# Side-chain swaps in a nanobody against a Nonomuraea resolvase HTH domain-containing protein

The starting design was a 113-residue nanobody (VHH) modelled against a resolvase helix-turn-helix (HTH) domain-containing protein from Nonomuraea. All structures and binding changes here are a computational model's predictions rather than observations.

Target: MSDQTGEPLTPQEIDAFLKRYAAGDPVGEIAADFDVSVTTIVRYANARKVRRPSGAARRSRSKTLTDEQMEELRAAYPDPNRKPAEIARALGIPVETLARIASNEGLRRPK

Starting nanobody: DVQLQASGGGSVQAGGSLRLSCVASQNSPIFDYEGWYRQVPGSQRERVALIVDDFKKYAGSVEGRFTISRDNAKNSIYLQMNNLKPEDSAVYYCRAKALYDYWGQGTQVTVSS

Modelled complex:
Amino acid sequence: MSDQTGEPLTPQEIDAFLKRYAAGDPVGEIAADFDVSVTTIVRYANARKVRRPSGAARRSRSKTLTDEQMEELRAAYPDPNRKPAEIARALGIPVETLARIASNEGLRRPK
Amino acid sequence: DVQLQASGGGSVQAGGSLRLSCVASQNSPIFDYEGWYRQVPGSQRERVALIVDDFKKYAGSVEGRFTISRDNAKNSIYLQMNNLKPEDSAVYYCRAKALYDYWGQGTQVTVSS
Repeated sequence: MSDQTGEPLTPQEIDAFLKRYAAGDPVGEIAADFDVSVTTIVRYANARKVRRPSGAARRSRSKTLTDEQMEELRAAYPDPNRKPAEIARALGIPVETLARIASNEGLRRPK
Repeated sequence: DVQLQASGGGSVQAGGSLRLSCVASQNSPIFDYEGWYRQVPGSQRERVALIVDDFKKYAGSVEGRFTISRDNAKNSIYLQMNNLKPEDSAVYYCRAKALYDYWGQGTQVTVSS
């Protein structure tokens, strides 16, 4: 399958636009940024079983984090060897948001 | 709060070069992807360059002239712009995305004939 310019799509390019698809970006925006059709994006997503975030996944324990990211938070936040700023960077959120989510989940920093 | 500060714009004659910088605040997350976009008044914002992990893609009109790069130690991305043309005149915006989508305030590039 080729992009809009007629060049063959590389695995790296496909991985890149599917990463945005999995993040829930509007498919039309992905199409414009990568110069590929919406049809092409959806076809590759279906073929590789890449799903978009559901409303349930977004509304689980935190509207900000996936279930997998929440598991990472629960493991890292109590660890005295992990700094809050490091954890926040790894999860892709501001440190203030990390603190709020941790508080809502009943997590605390070691003392 | 996360903020992106874009800089490096200015006025230059055609054929010249500029280097745009976009610095994320110290509390910024590790971003999943970044990019540079530009906008001319009355037009939609267009993608100039993007970077996702190690993958880079450019607008056809800037390919071979512009280079996007990332320096994670400085929480920065850059756009090196060579052989500038009047058509490159625009406000340039940096973008970085993790769970949230962050945009810089923009930096003006003006290329005169």

Residues are numbered sequentially along each chain, without an antibody numbering scheme.

The nanobody sat against helices near the target's N-terminus. In CDR2, Phe55, Val52 and Leu50 covered a patch including the target's Ala16 and Phe34, while Asp53 and Lys57 formed salt bridges to its Lys19 and Glu13, respectively. Framework residues Tyr37 and Arg47 hydrogen-bonded to the target's Asp33, and CDR3's Arg95 and Lys97 met the acidic stretch from Asp25 to Asp33. Parts of CDR1 and CDR3 also reached the target's C-terminal half.

Every swap below is in the nanobody, and each variant is compared with the parent sequence, meaning the best design up to that point.

## Asn27Asp

Asn27, in CDR1, had no steady contact with the target. The swap was predicted to leave the nanobody about as sticky as before. Asp27 found no partner either, which probably made the added charge easy to tolerate, although the pose shifted.

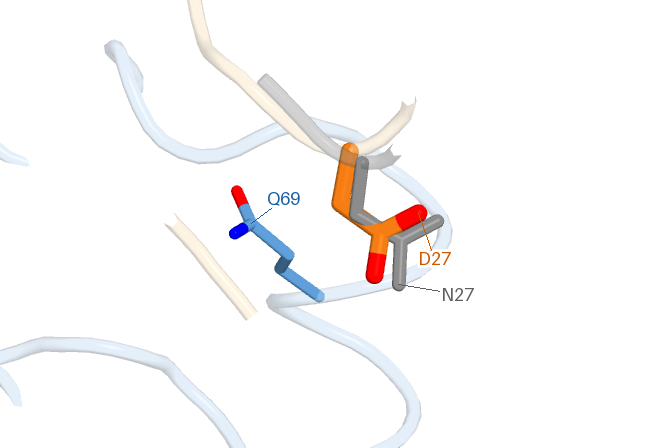
Asn27Asp near the target's Gln69, with the old side chain in gray, the new one in orange and target residues in blue. Throughout, dashed lines are the polar contacts of just the one model drawn; a bond that most other predictions lack is treated as absent in the text.

## Lys57Arg

Lys57, in CDR2, formed salt bridges with the target's Asp3 and Glu13, lay against Phe34 and hydrogen-bonded to its backbone. In the Lys57Arg variant, the predicted hold on the target was far weaker. No reliable pose emerged, so the cause is uncertain. Arginine keeps the charge, but its broad, flat guanidinium group may not fit where lysine's compact amine did.

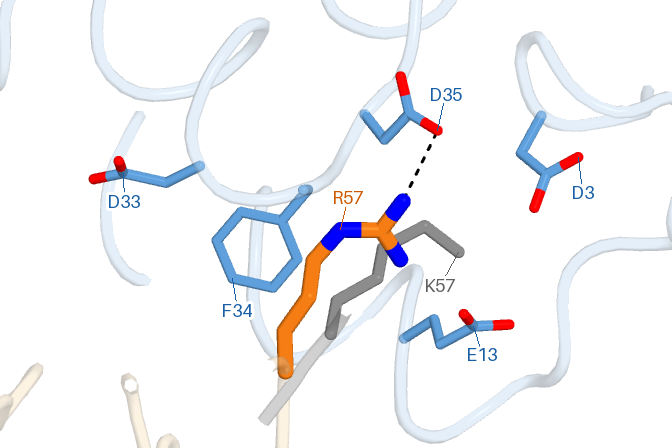
Lys57Arg with the target's Asp3, Glu13 and Phe34.

## Ala98Ser and Leu99Thr

In CDR3, Ala98 grazed the target's Gly92 and Leu99 rested on its Thr64. Computed binding after both swaps was on par with that of the parent sequence. In a shifted pose, Ser98 had no lasting contact and Thr99 only brushed the target's Arg61, suggesting that the original contacts had contributed little.

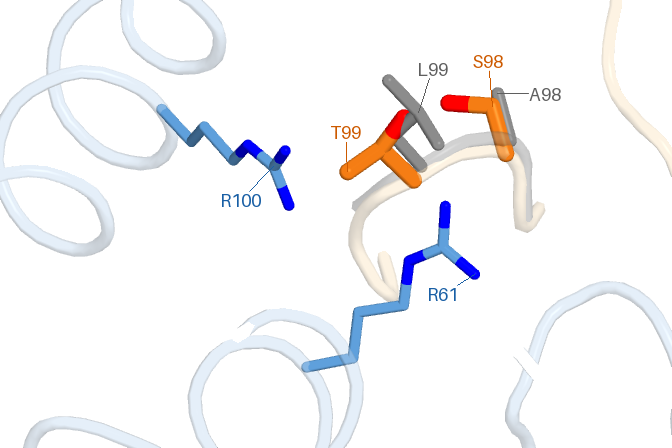
Ala98Ser and Leu99Thr with the target's Arg61 and Arg100.

## Ser28Val and Leu99Tyr

Ser28, in CDR1, made a backbone hydrogen bond to the target's Arg89, and Leu99 still lay on Thr64. This variant's predicted affinity was higher than that of the parent sequence, and both swaps were carried forward.

Val28 only skimmed the target's Gln69 and Ala90, whereas Tyr99 packed against Arg58, Ile93 and Pro94. The pose moved, adding a salt bridge from the nanobody's Asp1 to the target's Arg89 but costing Lys57 its hydrogen bond. A broad aromatic ring can cover proline and the aliphatic part of arginine, which may have helped, but neither swap was tested alone.

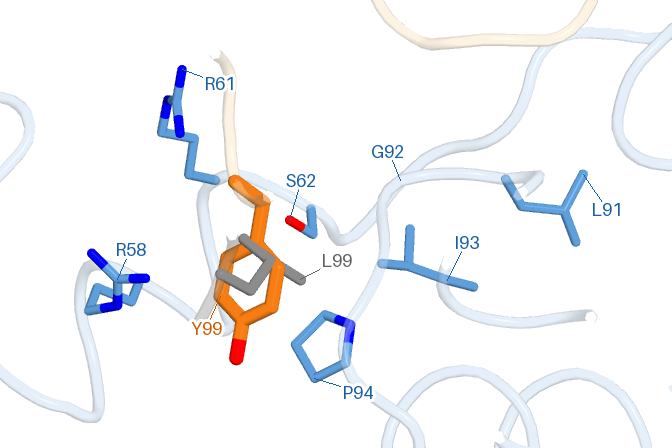
Leu99Tyr with the target's Arg58, Ile93 and Pro94.

## Tyr99Pro and Tyr100Lys

Beside the newly packed Tyr99, Tyr100 lay against the target's Ala88, Arg89, Gly92 and Ile93, and hydrogen-bonded to the Ile93 backbone. Placed in the parent sequence, these swaps shifted predicted binding unfavorably. Pro99 had no steady partner, and Lys100 touched only the target's Pro94. Lost aromatic surface is a plausible cause, as is proline's restriction of the loop backbone.

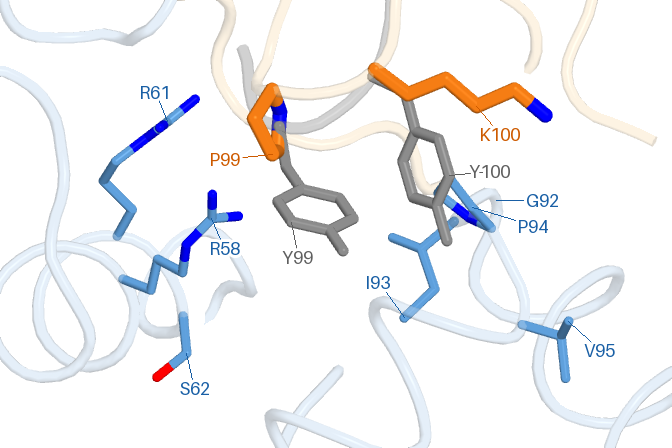
Tyr99Pro and Tyr100Lys with the target's Arg58, Gly92, Ile93 and Pro94.

## Phe55Leu

Phe55, in CDR2, packed against the target's Gln12, Glu13, Ala16 and Phe34. The swap made the nanobody much less sticky in the model. Leu55 still reached Gln12 and Glu13 but lost Ala16 and Phe34, the nonpolar part of the patch. Being hydrophobic was apparently not enough without the ring's reach and flat shape.

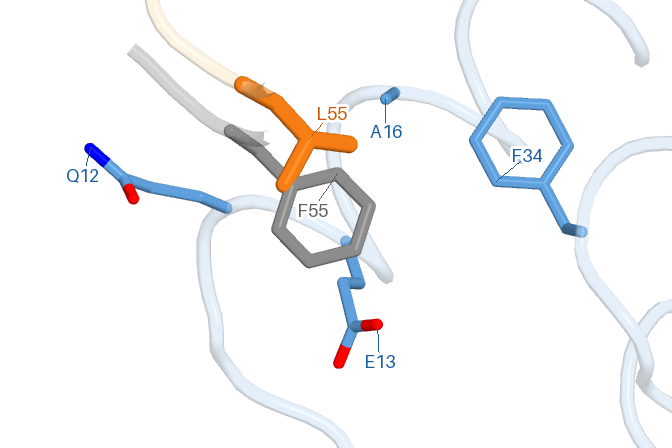
Phe55Leu with the target's Gln12, Glu13, Ala16 and Phe34.

## Arg95Leu and Tyr99Val

Arg95, in CDR3, formed salt bridges with the target's Glu29 and Asp33, despite sitting near the like-charged Arg20. Tyr99 lay on Arg58, Ile93 and Pro94. With both swapped, the modelled hold was weaker. The pose shifted, Leu95 made no steady contact, and Val99 only grazed the target's Ser60 and Arg61. Losing the salt bridges, the ring's packing or both could account for it.

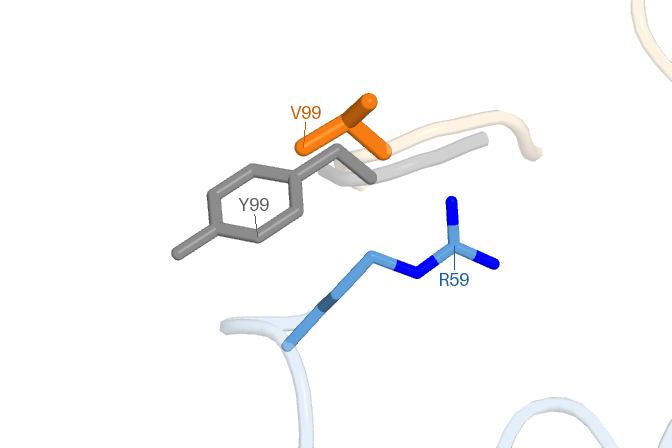
Tyr99Val near the target's Arg59.

## Arg95Tyr and Tyr99Thr

The same salt-bridging arginine and packed tyrosine were replaced here with neutral, hydroxyl-bearing residues. Predicted binding was far worse than that of the parent sequence, and the model could not place the nanobody with confidence. Tyrosine cannot supply arginine's charge and threonine covers less surface than a ring, but their shares of the loss are unknown.

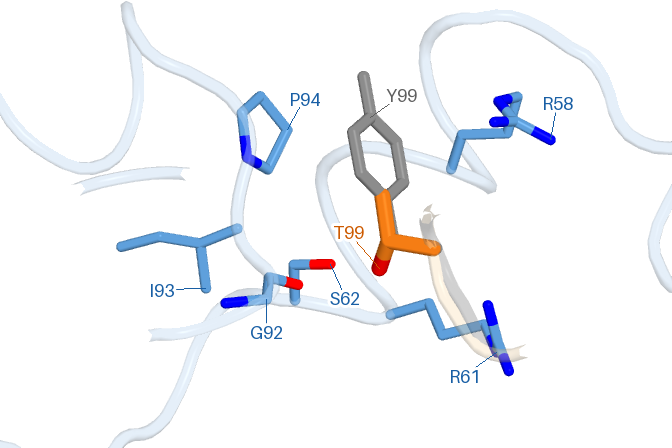
Tyr99Thr laid onto the earlier pose, with the target's Arg58, Ile93 and Pro94.

## Asp32Tyr

Asp32, in CDR1, formed a salt bridge with the target's Arg61 in the current parent sequence. The variant's computed affinity came out higher, and it became the new parent sequence.

Tyr32 packed along the target's Lys19, Arg20, Ala23 and Asp25, and hydrogen-bonded to Asp25. That surface seems well suited to tyrosine: alanine and the long lysine and arginine stems offer a bed for the ring, while aspartate can accept a hydrogen bond from the hydroxyl. As the pose adjusted, Lys57 regained its bond to the target's Phe34 backbone, Tyr100 moved onto the target's Lys63, and the Asp1 salt bridge disappeared.

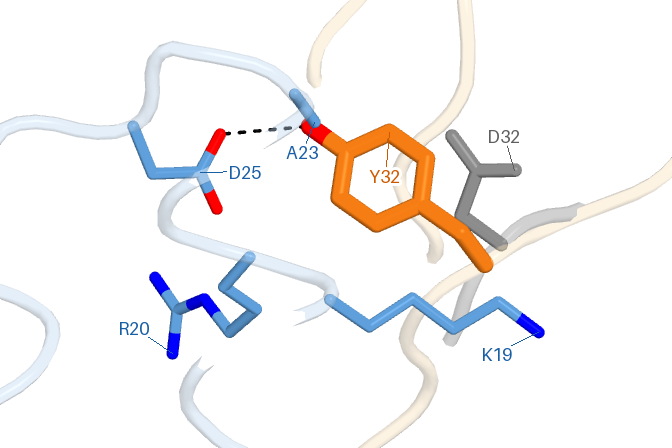
Asp32Tyr with the target's Lys19, Arg20, Ala23 and Asp25.

## Phe55Ser

Phe55 still covered the target's Gln12, Glu13, Ala16 and Phe34. Putting serine there shifted predicted binding sharply for the worse and left no dependable pose. A side chain this small and polar presumably left the nonpolar patch uncovered.

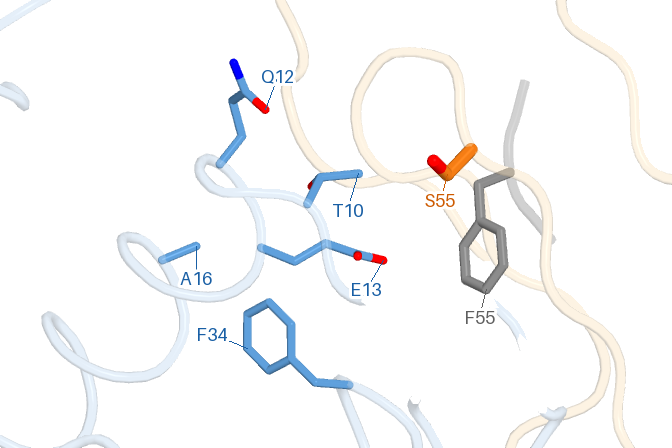
Phe55Ser with the target's Gln12, Glu13, Ala16 and Phe34.

## Tyr100Arg

Tyr100 now rested only on the target's Lys63. The swap left the nanobody's predicted stickiness about the same, and the parent sequence was kept. Arg100 barely reached the target's Thr64 and Leu65 in a shifted pose, so the ring was probably contributing little by this stage.

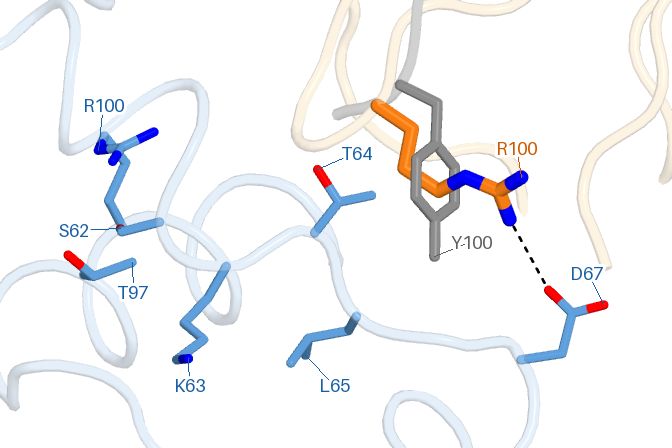
Tyr100Arg with the target's Lys63, Thr64 and Leu65.

## Tyr32Asn

Tyr32 lay across the target's Lys19, Arg20 and Ala23 and hydrogen-bonded to Asp25. In the Tyr32Asn variant, the computed hold was much weaker. Asn32 touched only Lys19, and although neighboring Tyr33 took up a hydrogen bond to Asp25, that did not make up the loss. Like the original aspartate, asparagine seems too short to span this surface.

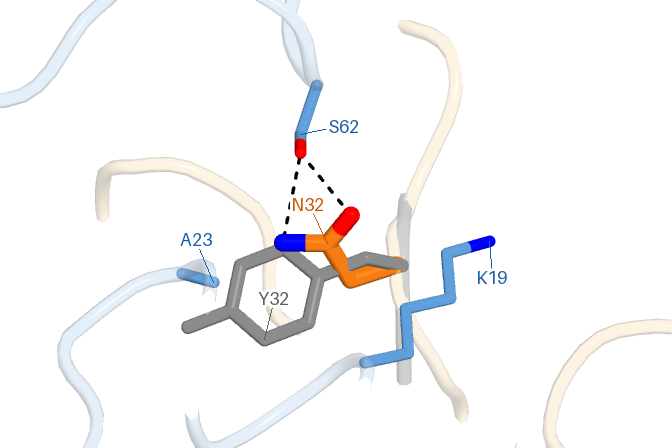
Tyr32Asn with the target's Lys19, Ala23 and Ser62.

## Lys57Ser and Tyr100Asp

Lys57 was paired with the target's Glu13 and bonded to the Phe34 backbone, while Tyr100 leaned on Lys63. Binding after these swaps was predicted to be far worse than that of the parent sequence, with no trustworthy pose. The earlier single swaps make the loss of Lys57 the likelier cause, though aspartate at 100 was never tested separately.

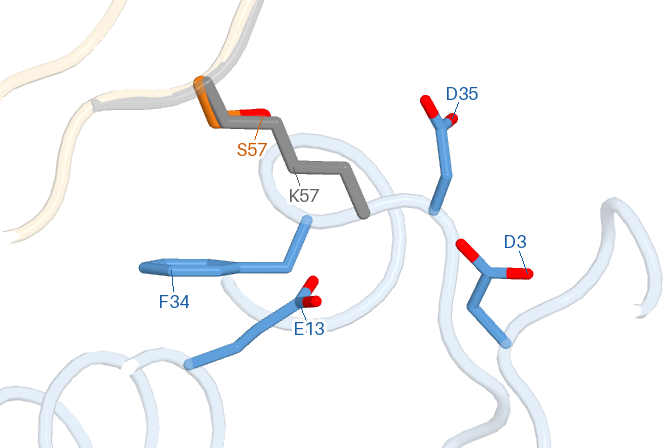
Lys57Ser laid onto the earlier pose, with the target's Asp3, Glu13 and Phe34.

## Tyr33Arg and Asp101Glu

Tyr33, in CDR1, packed against the target's Arg20 and Phe34, and Asp101, in CDR3, sat near the like-charged Glu29. The variant's expected affinity was far below that of the parent sequence.

Arg33 hydrogen-bonded to the backbone of the target's Ala32 and Asp33 and formed a salt bridge with Asp35, while Glu101 had no steady contact. In the altered pose, Tyr32 left the target's Lys19, Arg20 and Ala23. The new polar contacts apparently could not repay that lost packing, although the two swaps cannot be separated.

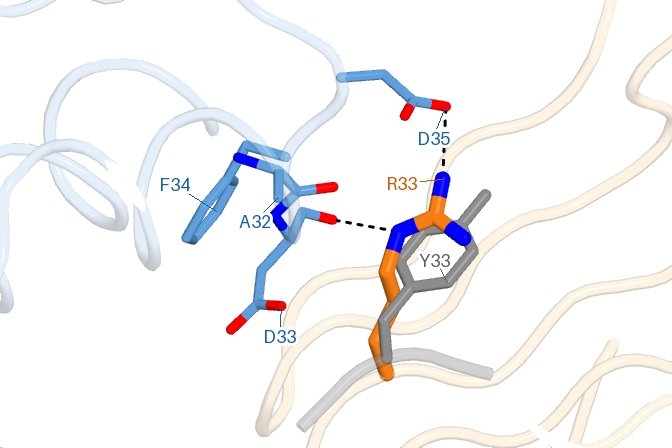
Tyr33Arg with the target's Ala32, Asp33, Phe34 and Asp35.

## Tyr33Asn

Here Tyr33, spanning the target's Arg20 and Phe34, was changed alone. Placed in the parent sequence, the swap shifted modelled binding very unfavorably. Asn33 kept Arg20 but missed Phe34. As the pose moved, Tyr32 came off Lys19 and Arg20, and Lys57 lost its hydrogen bond. The ring at 33 may therefore help seat other residues as well as making its own contacts.

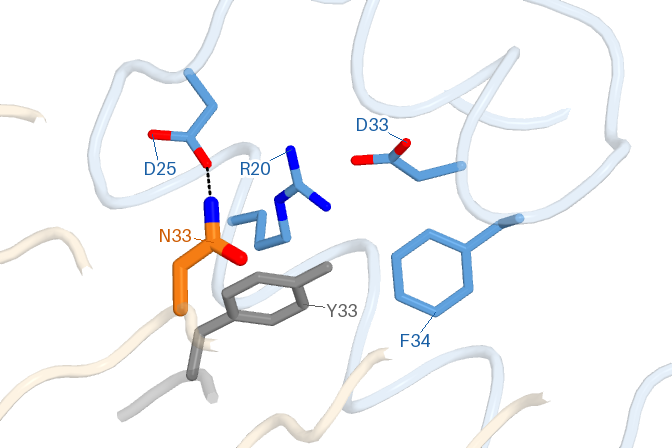
Tyr33Asn with the target's Arg20, Asp25, Asp33 and Phe34.

## Ile30Asn and Tyr99Leu

By now Ile30, in CDR1, had no steady contact, and Tyr99 only brushed the target's Arg61, Thr97 and Ile101. Together the swaps made the nanobody neither more nor less sticky in the prediction. Asn30 also lacked a partner, and Leu99 just grazed Arg61. Whatever Tyr99 had offered earlier seems to have faded when Asp32Tyr changed the pose.

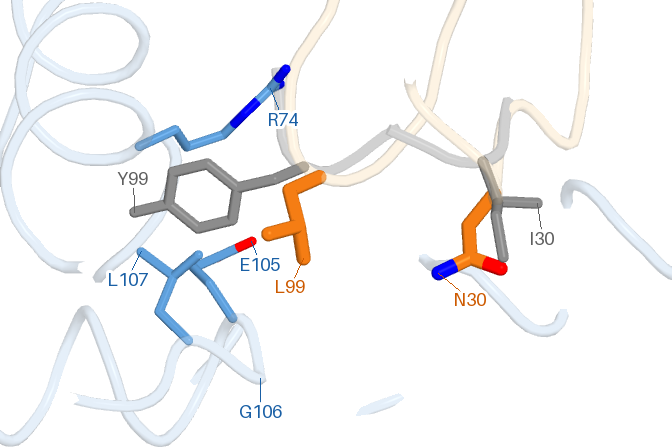
Ile30Asn and Tyr99Leu with the target's Arg74, Glu105, Gly106 and Leu107.

## Leu50Val

Leu50, in CDR2, packed on the target's Phe34. The Leu50Val variant's predicted hold was weaker. Val50 made no steady contact, and in the shifted pose Val52 lost its packing on the target's Lys19. Valine is one carbon shorter and probably could not reach the Phe34 ring.

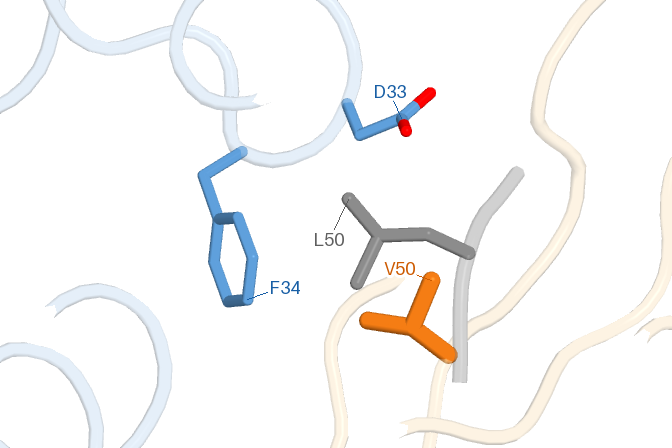
Leu50Val with the target's Asp33 and Phe34.

## Phe55Asn

Phe55, lying on the target's Gln12, Glu13, Ala16 and Phe34, was exchanged for a polar amide. Computed binding was far worse than that of the parent sequence, and no pose was convincing. As with leucine and serine, the likely problem was that the replacement could not cover the patch as the ring had.

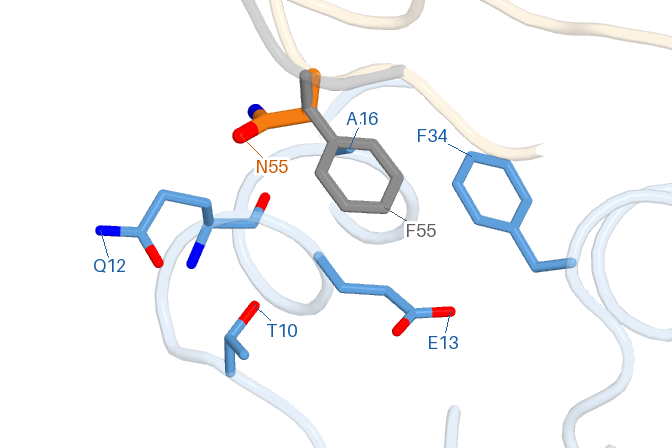
Phe55Asn laid onto the earlier pose, with the target's Gln12, Glu13, Ala16 and Phe34.

## The final design and what the target wants

The best design carried Ser28Val, Asp32Tyr and Leu99Tyr. It was predicted to bind far better than the starting nanobody, with a confidently modelled interface.

Final nanobody: DVQLQASGGGSVQAGGSLRLSCVASQNVPIFYYEGWYRQVPGSQRERVALIVDDFKKYAGSVEGRFTISRDNAKNSIYLQMNNLKPEDSAVYYCRAKAYYDYWGQGTQVTVSS

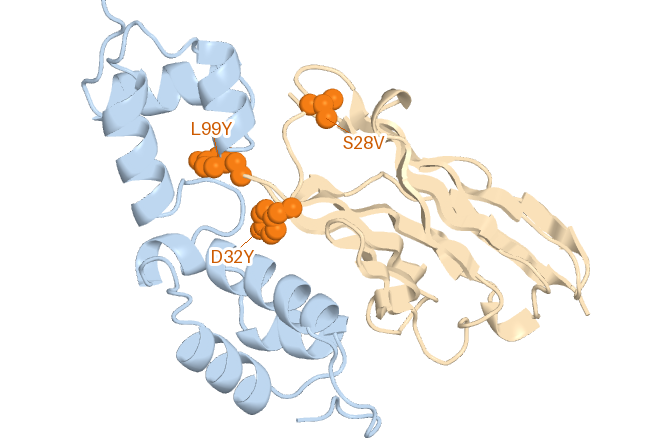
The final complex, with the target in pale blue, the nanobody in pale orange and side chains that differ from the start as orange spheres.

The predictions favored aromatic coverage of the target's N-terminal helices: tyrosine at nanobody position 32 over Lys19, Arg20, Ala23 and Asp25, tyrosine at 33 across Arg20 and Phe34, and phenylalanine at 55 over Ala16 and Phe34. They also favored leucine's reach at 50, and lysine specifically at 57, facing the target's Glu13 and the Phe34 backbone.

Arg95 looked worth keeping opposite the target's Glu29 and Asp33, although it was only changed together with Tyr99. The nanobody's Tyr37, Arg47, Val52, Asp53 and Lys97 also made contacts in the final model but were never varied. Positions 27, 30 and 98 to 100 tolerated some swaps, though for 99 and 100 the outcome varied with the parent sequence and the accompanying swap.

The predictions argued against shrinking the side chains at 32, 33, 50 and 55, against trading their packing for polar contacts, and against assuming that arginine can stand in for lysine at 57.